# A minibinder against a nuclear transport factor 2 family protein

The starting design is an 84-residue minibinder that lies across the strands of a nuclear transport factor 2 family protein from the Terrabacteria group.

Target sequence: MANATELYFKLVEAIQAGDDAATRAMFSPDFVLYQDGGMPYGGTYRGVDEFMELWGRVVATWGGTHFEPLYQIADPNGTRICAVVYFKAKPGSSKVTETVDTTLAEIWEFKDGQAVEARIW

Starting binder: MSRKRKKYFQPAKELGIEPVDILLVHAERVIKRLKKNGADPKYIERFKKTKEENIKIVEEFAKNGDEVYVDDLDDEDLEAIKKQ

A model of the two together, with the target as the first chain:
């Protein structure tokens, strides 16, 4: 039985490999994502198709991007994991002239082997 | 030089930190960067509200777990947490 940590890293590996079918398979039809409202792409995204749209908006906002999970807070018997993720992006807009090198925080919840909720800030 | 990531989990208690402290350091870094880059103050306030809500969620599930794990913190991040 896979716990939230195992499922999170399975999802990350599928995304980083560009494996669209494997990625999509890890999302519940009921999936919802809350992206921090302080970002241009802030808002609520429902289902894997809208998750992919969010991903496209992130890439468009920042140009080339690199994401790497660094730290995790998880109850090993639980369904939720919080990850702090390294985020690096090249300047992709006239508003940002320096390479961005920072972190993101994420909370993911899984049910029956699929993601049902994410919160990103 | 390629960084190798090890899949270690260490109880936050053994590091002398509260699990949520990692998120406080994260939030401080984001706010500092937003201010440095001239972000609209309303975005900064939205981020602070999101931070407060999400930290409460983590505190809830971390509070009920017997073991709360923090992956491989580097010394710089650990020191920043302890100075809070």
């Amino acid at each position: 039985m896979a716990n939230a940590t195992e499922l999170y890293f399975k999802l990350v590996e599928a995304i980083q490999a560009g494996d669209d079918a494997a990625t999509r398979a890890m999302f519940s039809p009921d999936f919802v994502l809350y992206q921090d409202g302080g970002m241009p792409y802030g808002g609520t995204y429902r289902g894997v198709d809208e998750f992919m749209e969010l991903w496209g908006r992130v890439v468009a906002t920042w140009g080339g991007t690199h994401f790497e999970p660094l730290y995790q807070i998880a109850d090993p018997n639980g369904t939720r994991i919080c990850a702090v993720v390294y985020f690096k992006a090249k300047p992709g807009s006239s508003k940002v002239t320096e390479t961005v090198d920072t972190t993101l925080a994420e909370i993911w919840e899984f049910k029956d082997g699929q993601a049902v909720e994410a919160r990103i800030w | 030089m390629s960084r190798k990531r090890k899949k270690y989990f260490q109880p936050a208690k053994e590091l002398g930190i509260e699990p949520v402290d990692i998120l406080l350091v994260h939030a401080e870094r984001v706010i500092k960067r937003l201010k440095k880059n001239g972000a609209d103050p309303k975005y900064i306030e939205r981020f602070k509200k999101t931070k407060e809500e999400n930290i409460k969620i983590v505190e809830e599930f971390a509070k009920n777990g017997d073991e709360v794990y923090v992956d491989d913190l580097d010394d710089e991040d650990l020191e920043a947490i302890k100075k809070q």

The binder's first helix sets Pro19, Ile22 and Leu23 against a largely nonpolar surface formed by the target's Tyr71, Ile73, Cys82, Val84 and Trp121, while its His26 hydrogen-bonds to target Thr103 and nearby backbone. The second helix runs from the target's loop at Asp36 to Gly38, past Trp121 and Ile107, to Arg80. A short binder strand lies beside target Ile73 and Pro76.

All structures and binding changes described here are computed by a model, not measured. Each mutant is made from, and compared with, the best binder so far, called the template.

## Aspartate 66 to alanine

With alanine in place of aspartate 66, the binder is predicted to outbind the template. The aspartate, in the loop before the binder's strand, has no steady target contact, whereas alanine packs against target Pro76. Binder Phe61 and Asn64 also engage target Asp75, though a few contacts elsewhere lapse. Removing a negative charge near Asp75 plausibly lets this loop settle closer. The mutant becomes the template.

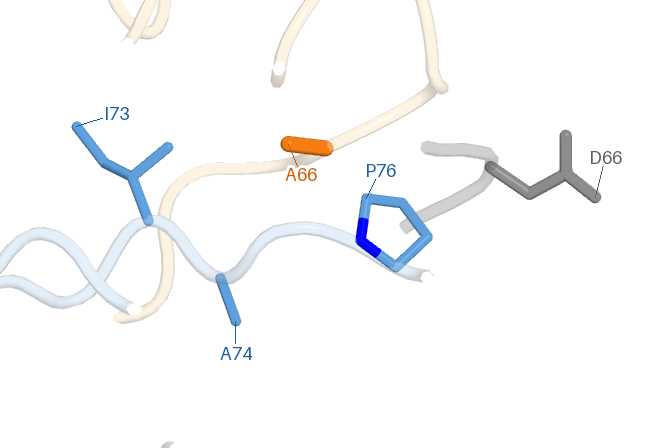
Aspartate 66 to alanine near target Ile73, Ala74 and Pro76, with the old binder laid onto the new pose, the old side chain gray, the new one orange and target residues blue. Dashes in these pictures mark polar contacts in a single prediction; only those that persist from model to model count as bonds in the text.

## Phenylalanine 61 to methionine

When it comes to phenylalanine 61 to methionine, predicted binding gets better. In the second helix, the ring touches target Ile73, Asp75, Arg80, Ile81 and Cys82; methionine keeps only Arg80 and Ile81. Binder Ala66 shifts from target Pro76 to Ala74, with which binder Glu67 gains a backbone hydrogen bond. The slimmer, flexible side chain may give the strands room to pair. Met61 is carried forward.

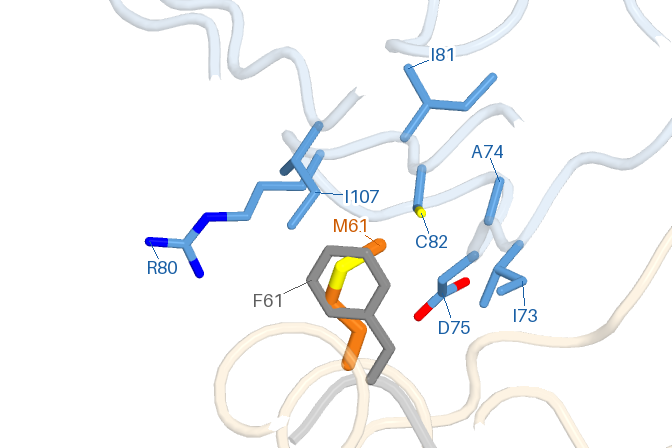
Phenylalanine 61 to methionine among target Ile73, Asp75, Arg80, Ile81 and Cys82.

## Tyrosine 69 to phenylalanine, aspartate 72 to asparagine, leucine 73 to valine

Three changes are made together: tyrosine 69 to phenylalanine, aspartate 72 to asparagine and leucine 73 to valine. The predicted outcome is essentially unchanged binding. Phe69 keeps the strand's backbone bond to target Gln72 and adds packing there. In the following loop, previously without steady contact at either position, Asn72 hydrogen-bonds to target Glu68 and Val73 meets target Tyr71. These additions bring no net benefit, and the template stays.

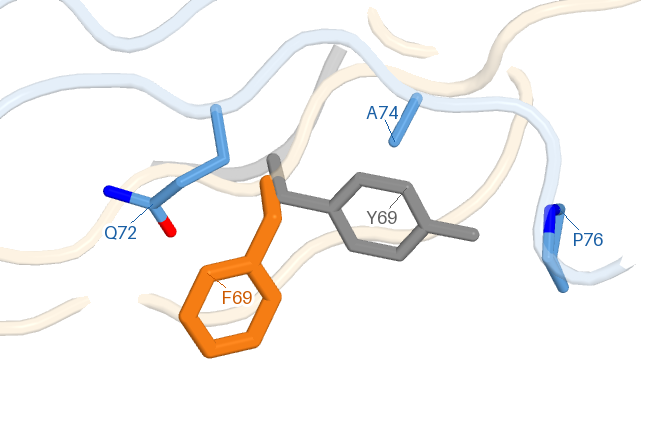
Tyrosine 69 to phenylalanine beside target Gln72, Ala74 and Pro76.

## Proline 19 to threonine

With proline 19 changed to threonine, predicted affinity falls sharply. Both residues pack against target Ile73, and the only loss is a distant backbone bond between binder Asp71 and target Leu70, so the contacts hardly explain the size of the drop. Proline may fix the start of the first helix, or suit this nonpolar spot better than a hydroxyl-bearing residue. Pro19 is retained.

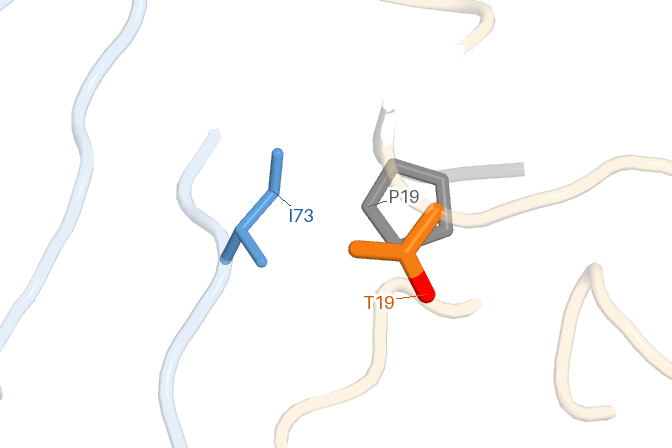
Proline 19 to threonine against target Ile73.

## Tyrosine 69 to phenylalanine

Carrying tyrosine 69 to phenylalanine alone, the binder is expected to attach about as firmly as the template. The backbone bond to target Gln72 persists, and binder Arg3 picks up target Tyr86. The hydroxyl seems dispensable, as befits a residue that binds through its main chain. The change is not kept.

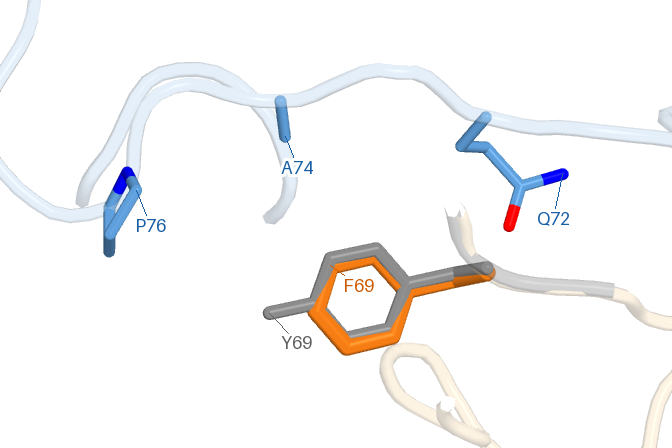
Tyrosine 69 to phenylalanine near target Gln72, Ala74 and Pro76.

## Tyrosine 8 to alanine

Per the model, tyrosine 8 to alanine probably leaves recognition of the target intact. Neither residue makes steady contact from this loop, although binder Phe47 loses touch with target Asp36. The ring appears to contribute little to the interface, and the template stands.

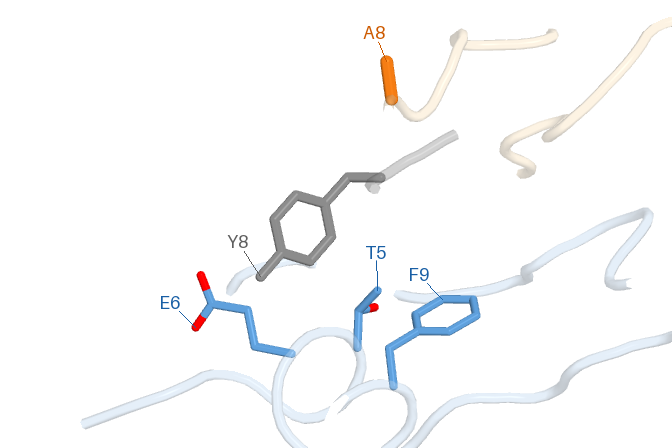
Tyrosine 8 to alanine, with target Thr5, Glu6 and Phe9.

## Glutamate 67 to leucine

With leucine in place of glutamate 67, the binder appears to match the template in predicted binding. Either residue makes the strand's backbone bond to target Ala74, which presumably explains why a charge can be traded for a hydrocarbon. Binder Phe47 again leaves target Asp36. Glu67 stays.

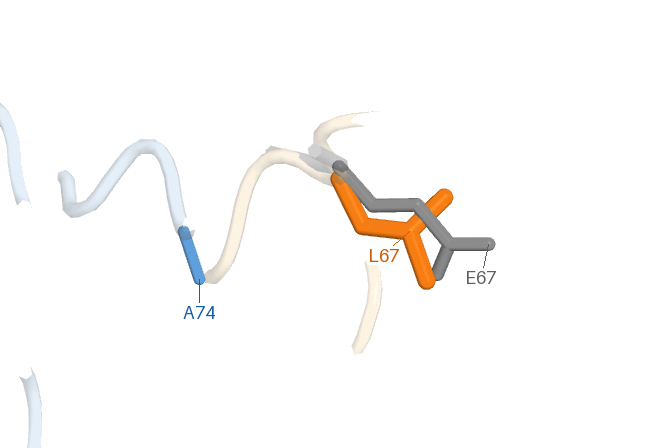
Glutamate 67 to leucine beside target Ala74.

## Lysine 51 to serine, aspartate 72 to asparagine, leucine 73 to valine

When lysine 51 to serine joins aspartate 72 to asparagine and leucine 73 to valine, predicted binding improves. Position 51, in the second helix, only grazes target Trp121 before and after. The loop residues gain contacts: Asn72 packs against target Glu68 and hydrogen-bonds to the backbone of target Pro69, while Val73 rests on target Tyr71.

A neutral amide should suit the neighborhood of Glu68 better than a carboxylate. Yet the same loop pair gave no gain alongside Phe69, and Ser51 is not tested alone, so no single change can take the credit. All three enter the template.

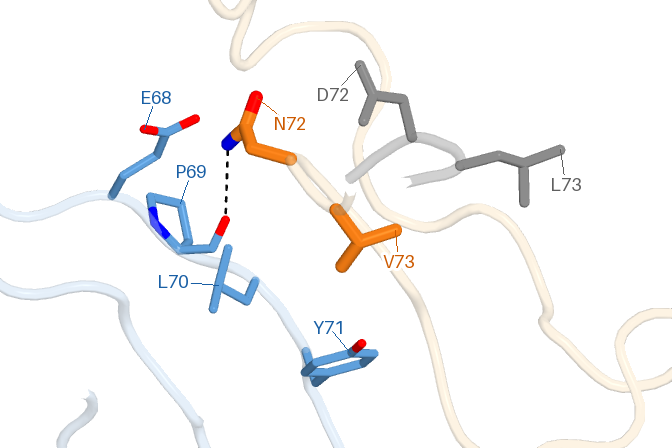
Aspartate 72 to asparagine and leucine 73 to valine along target Glu68, Pro69, Leu70 and Tyr71, with the old binder laid onto the new pose.

## Leucine 34 to methionine

Leucine 34 is changed to methionine, and the computed outcome is no real change. Leucine, in the first helix, has no steady target contact, and methionine merely brushes target Gly38. Small gains and losses elsewhere seem to cancel, and the template is kept.

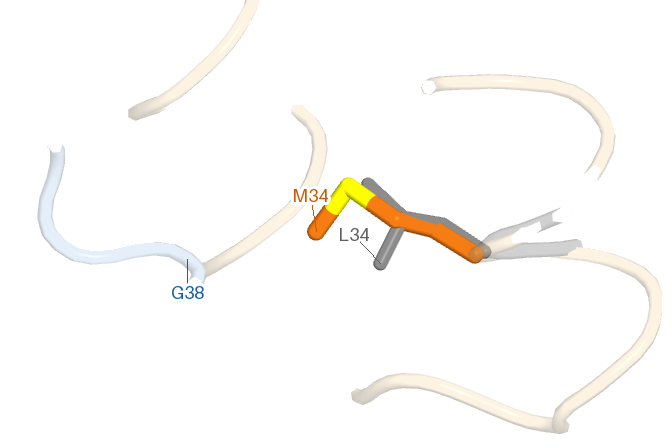
Leucine 34 to methionine near target Gly38.

## Asparagine 54 to tryptophan

With asparagine 54 changed to tryptophan, predicted affinity stays where it was. From the second helix, asparagine packs against target Arg119 and Trp121; the indole also reaches target Tyr34 and Asp36. Binder Arg33, meanwhile, loses its hydrogen bond to the backbone of target Asp101. The site evidently accepts bulk without rewarding it, and Asn54 remains.

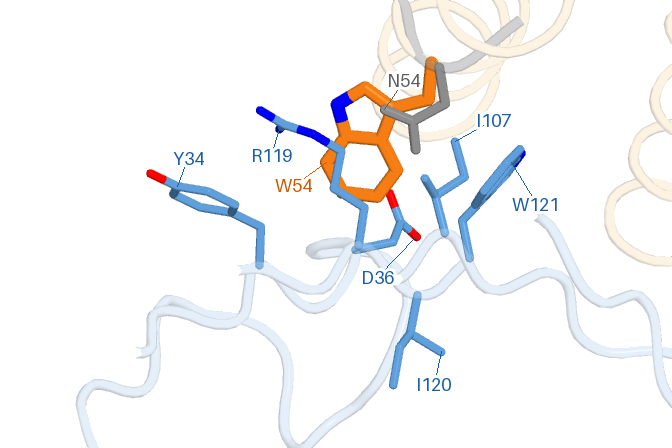
Asparagine 54 to tryptophan among target Tyr34, Asp36, Arg119 and Trp121.

## Phenylalanine 9 to arginine

Carrying phenylalanine 9 to arginine, the binder is predicted to hold on with equal firmness. This loop position goes from no steady contact to a hydrogen bond with target Gln72, while binder Arg33 releases target Asp101. A peripheral bond that competes with water may be worth little. The change is set aside.

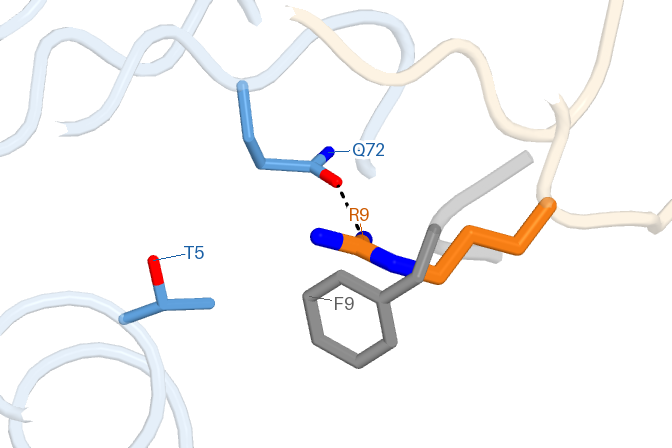
Phenylalanine 9 to arginine near target Thr5 and Gln72, with the old binder laid onto the new pose.

## Aspartate 71 to leucine

According to the model, aspartate 71 to leucine probably leaves recognition as it was. Just beyond the binder's strand, aspartate packs against target Pro69 and Leu70 and pairs with the Leu70 backbone. Leucine does the same and extends to target Tyr71 and Gln72, but the added nonpolar surface brings no evident gain. The template is unchanged.

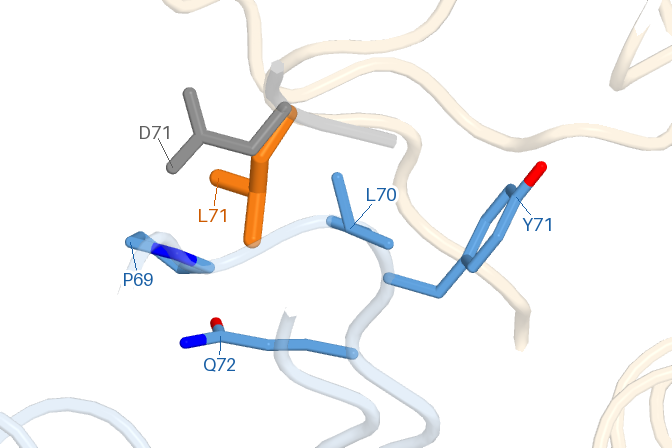
Aspartate 71 to leucine along target Pro69, Leu70, Tyr71 and Gln72.

## Aspartate 71 to asparagine

With asparagine in place of aspartate 71, the modelled binder appears to equal the template. The amide keeps the aspartate's contacts and adds a hydrogen bond to target Gln72, while binder Asn72 loses one to target Pro69. The negative charge seems unnecessary, but the swap is not adopted.

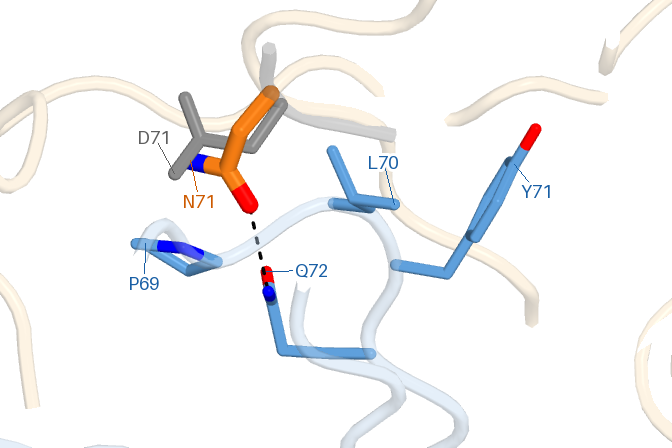
Aspartate 71 to asparagine beside target Pro69, Leu70, Tyr71 and Gln72.

## Aspartate 71 to glutamate

As for aspartate 71 to glutamate, predicted binding holds level. The longer side chain gives up packing on target Leu70 but preserves the backbone bond to it. Every residue tried here shares that bond, suggesting that the main chain matters more than side-chain charge or shape. Asp71 stays.

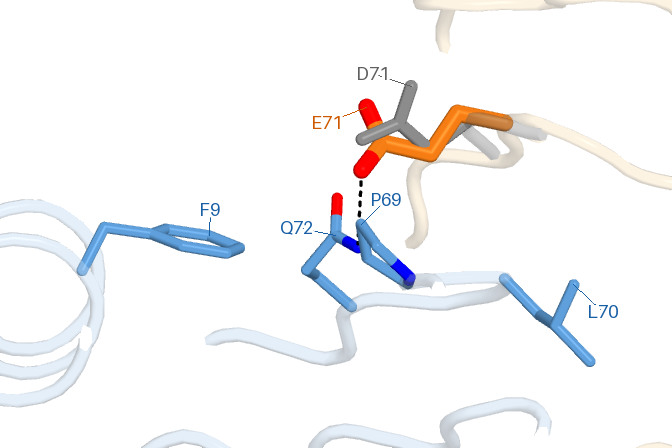
Aspartate 71 to glutamate near target Phe9, Pro69, Leu70 and Gln72.

## Arginine 29 to aspartate, asparagine 64 to phenylalanine, leucine 78 to methionine

The binder receives arginine 29 to aspartate, asparagine 64 to phenylalanine and leucine 78 to methionine. The predicted outcome is a decline. Arg29, in the first helix, packs against target Thr103, a contact the short aspartate lacks. Position 64 skims target Asp75 either way, and position 78 loses a faint touch on target Tyr71. The shortening and charge reversal at 29 are plausible causes, but the effects cannot be separated. None of the three is kept.

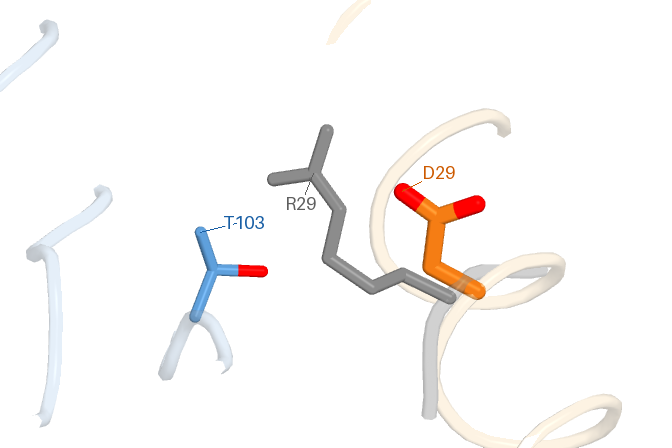
Arginine 29 to aspartate near target Thr103.

## Arginine 33 to asparagine

With arginine 33 changed to asparagine, computed affinity is about the same. Both residues hydrogen-bond from the first helix to the backbone of target Asp101, and a hydrogen bond to target Thr102 replaces packing against it. A neutral polar group apparently serves as well as a charged one. The template keeps Arg33.

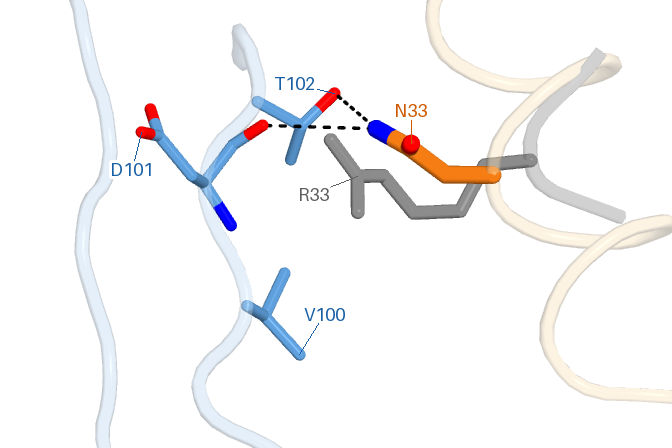
Arginine 33 to asparagine beside target Val100, Asp101 and Thr102.

## Tyrosine 43 to leucine

Carrying tyrosine 43 to leucine, the binder is expected to attach just as firmly. Tyrosine, in the second helix, lies on target Gly38; leucine covers Gly37 too, while binder Arg33 loses its bond to target Asp101. This glycine loop seems to accept aromatic or aliphatic cover. The change is not carried forward.

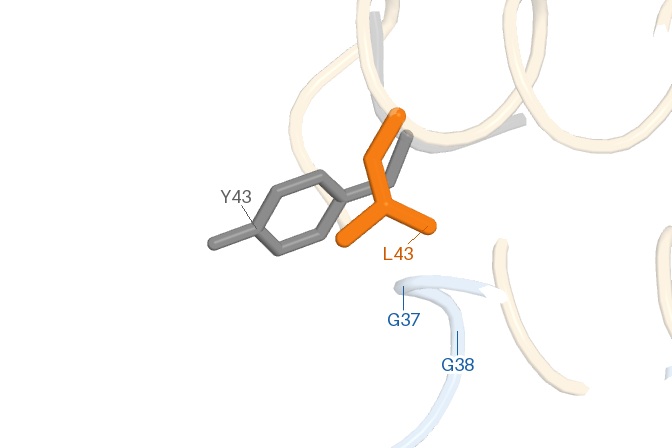
Tyrosine 43 to leucine against target Gly37 and Gly38.

## What this target favors

The best design carries lysine 51 to serine, phenylalanine 61 to methionine, aspartate 66 to alanine, aspartate 72 to asparagine and leucine 73 to valine. It is predicted to bind far better than the starting design, with a confidently modelled interface.

Best binder: MSRKRKKYFQPAKELGIEPVDILLVHAERVIKRLKKNGADPKYIERFKKTSEENIKIVEEMAKNGAEVYVDNVDDEDLEAIKKQ

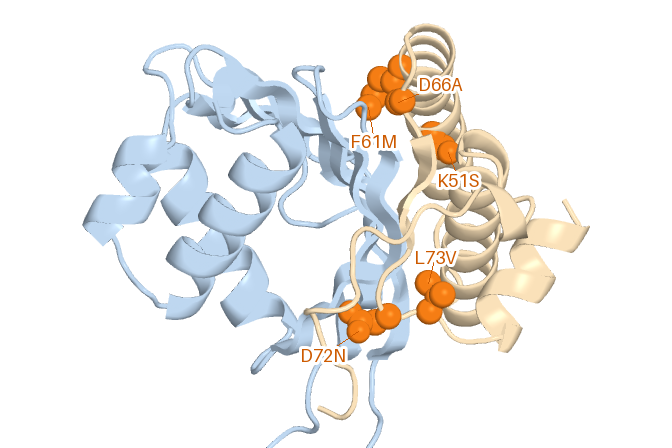
The whole final complex, with the target pale blue, the binder pale orange and side chains that differ from the start as orange spheres.

The predictions favor a nonpolar core, with binder Pro19, Ile22, Leu23, Phe47, Ile57 and Val58 covering the target's Tyr71, Ile73, Cys82, Val84, Ile107 and Trp121. Binder His26 supplies hydrogen bonds to target Thr103 and Trp121, and binder Glu60 forms a salt bridge with target Arg80. Of these binder residues, only Pro19 is tested directly.

They also favor backbone pairing of binder positions 67, 69, 71 and 72 with the target's edge from Ala74 back to Pro69. Side chains at 67, 69 and 71 can vary. Flexible methionine at 61 and small, uncharged alanine at 66 appear to help this edge close up, while Asn72 and Val73 are favored only in combination with Ser51.

The models argue against threonine in place of Pro19, and against the combination of Asp29, Phe64 and Met78. They give no reason to add bulk at 54 or to pursue extra contacts at the rim, which here leave predicted binding about where it was.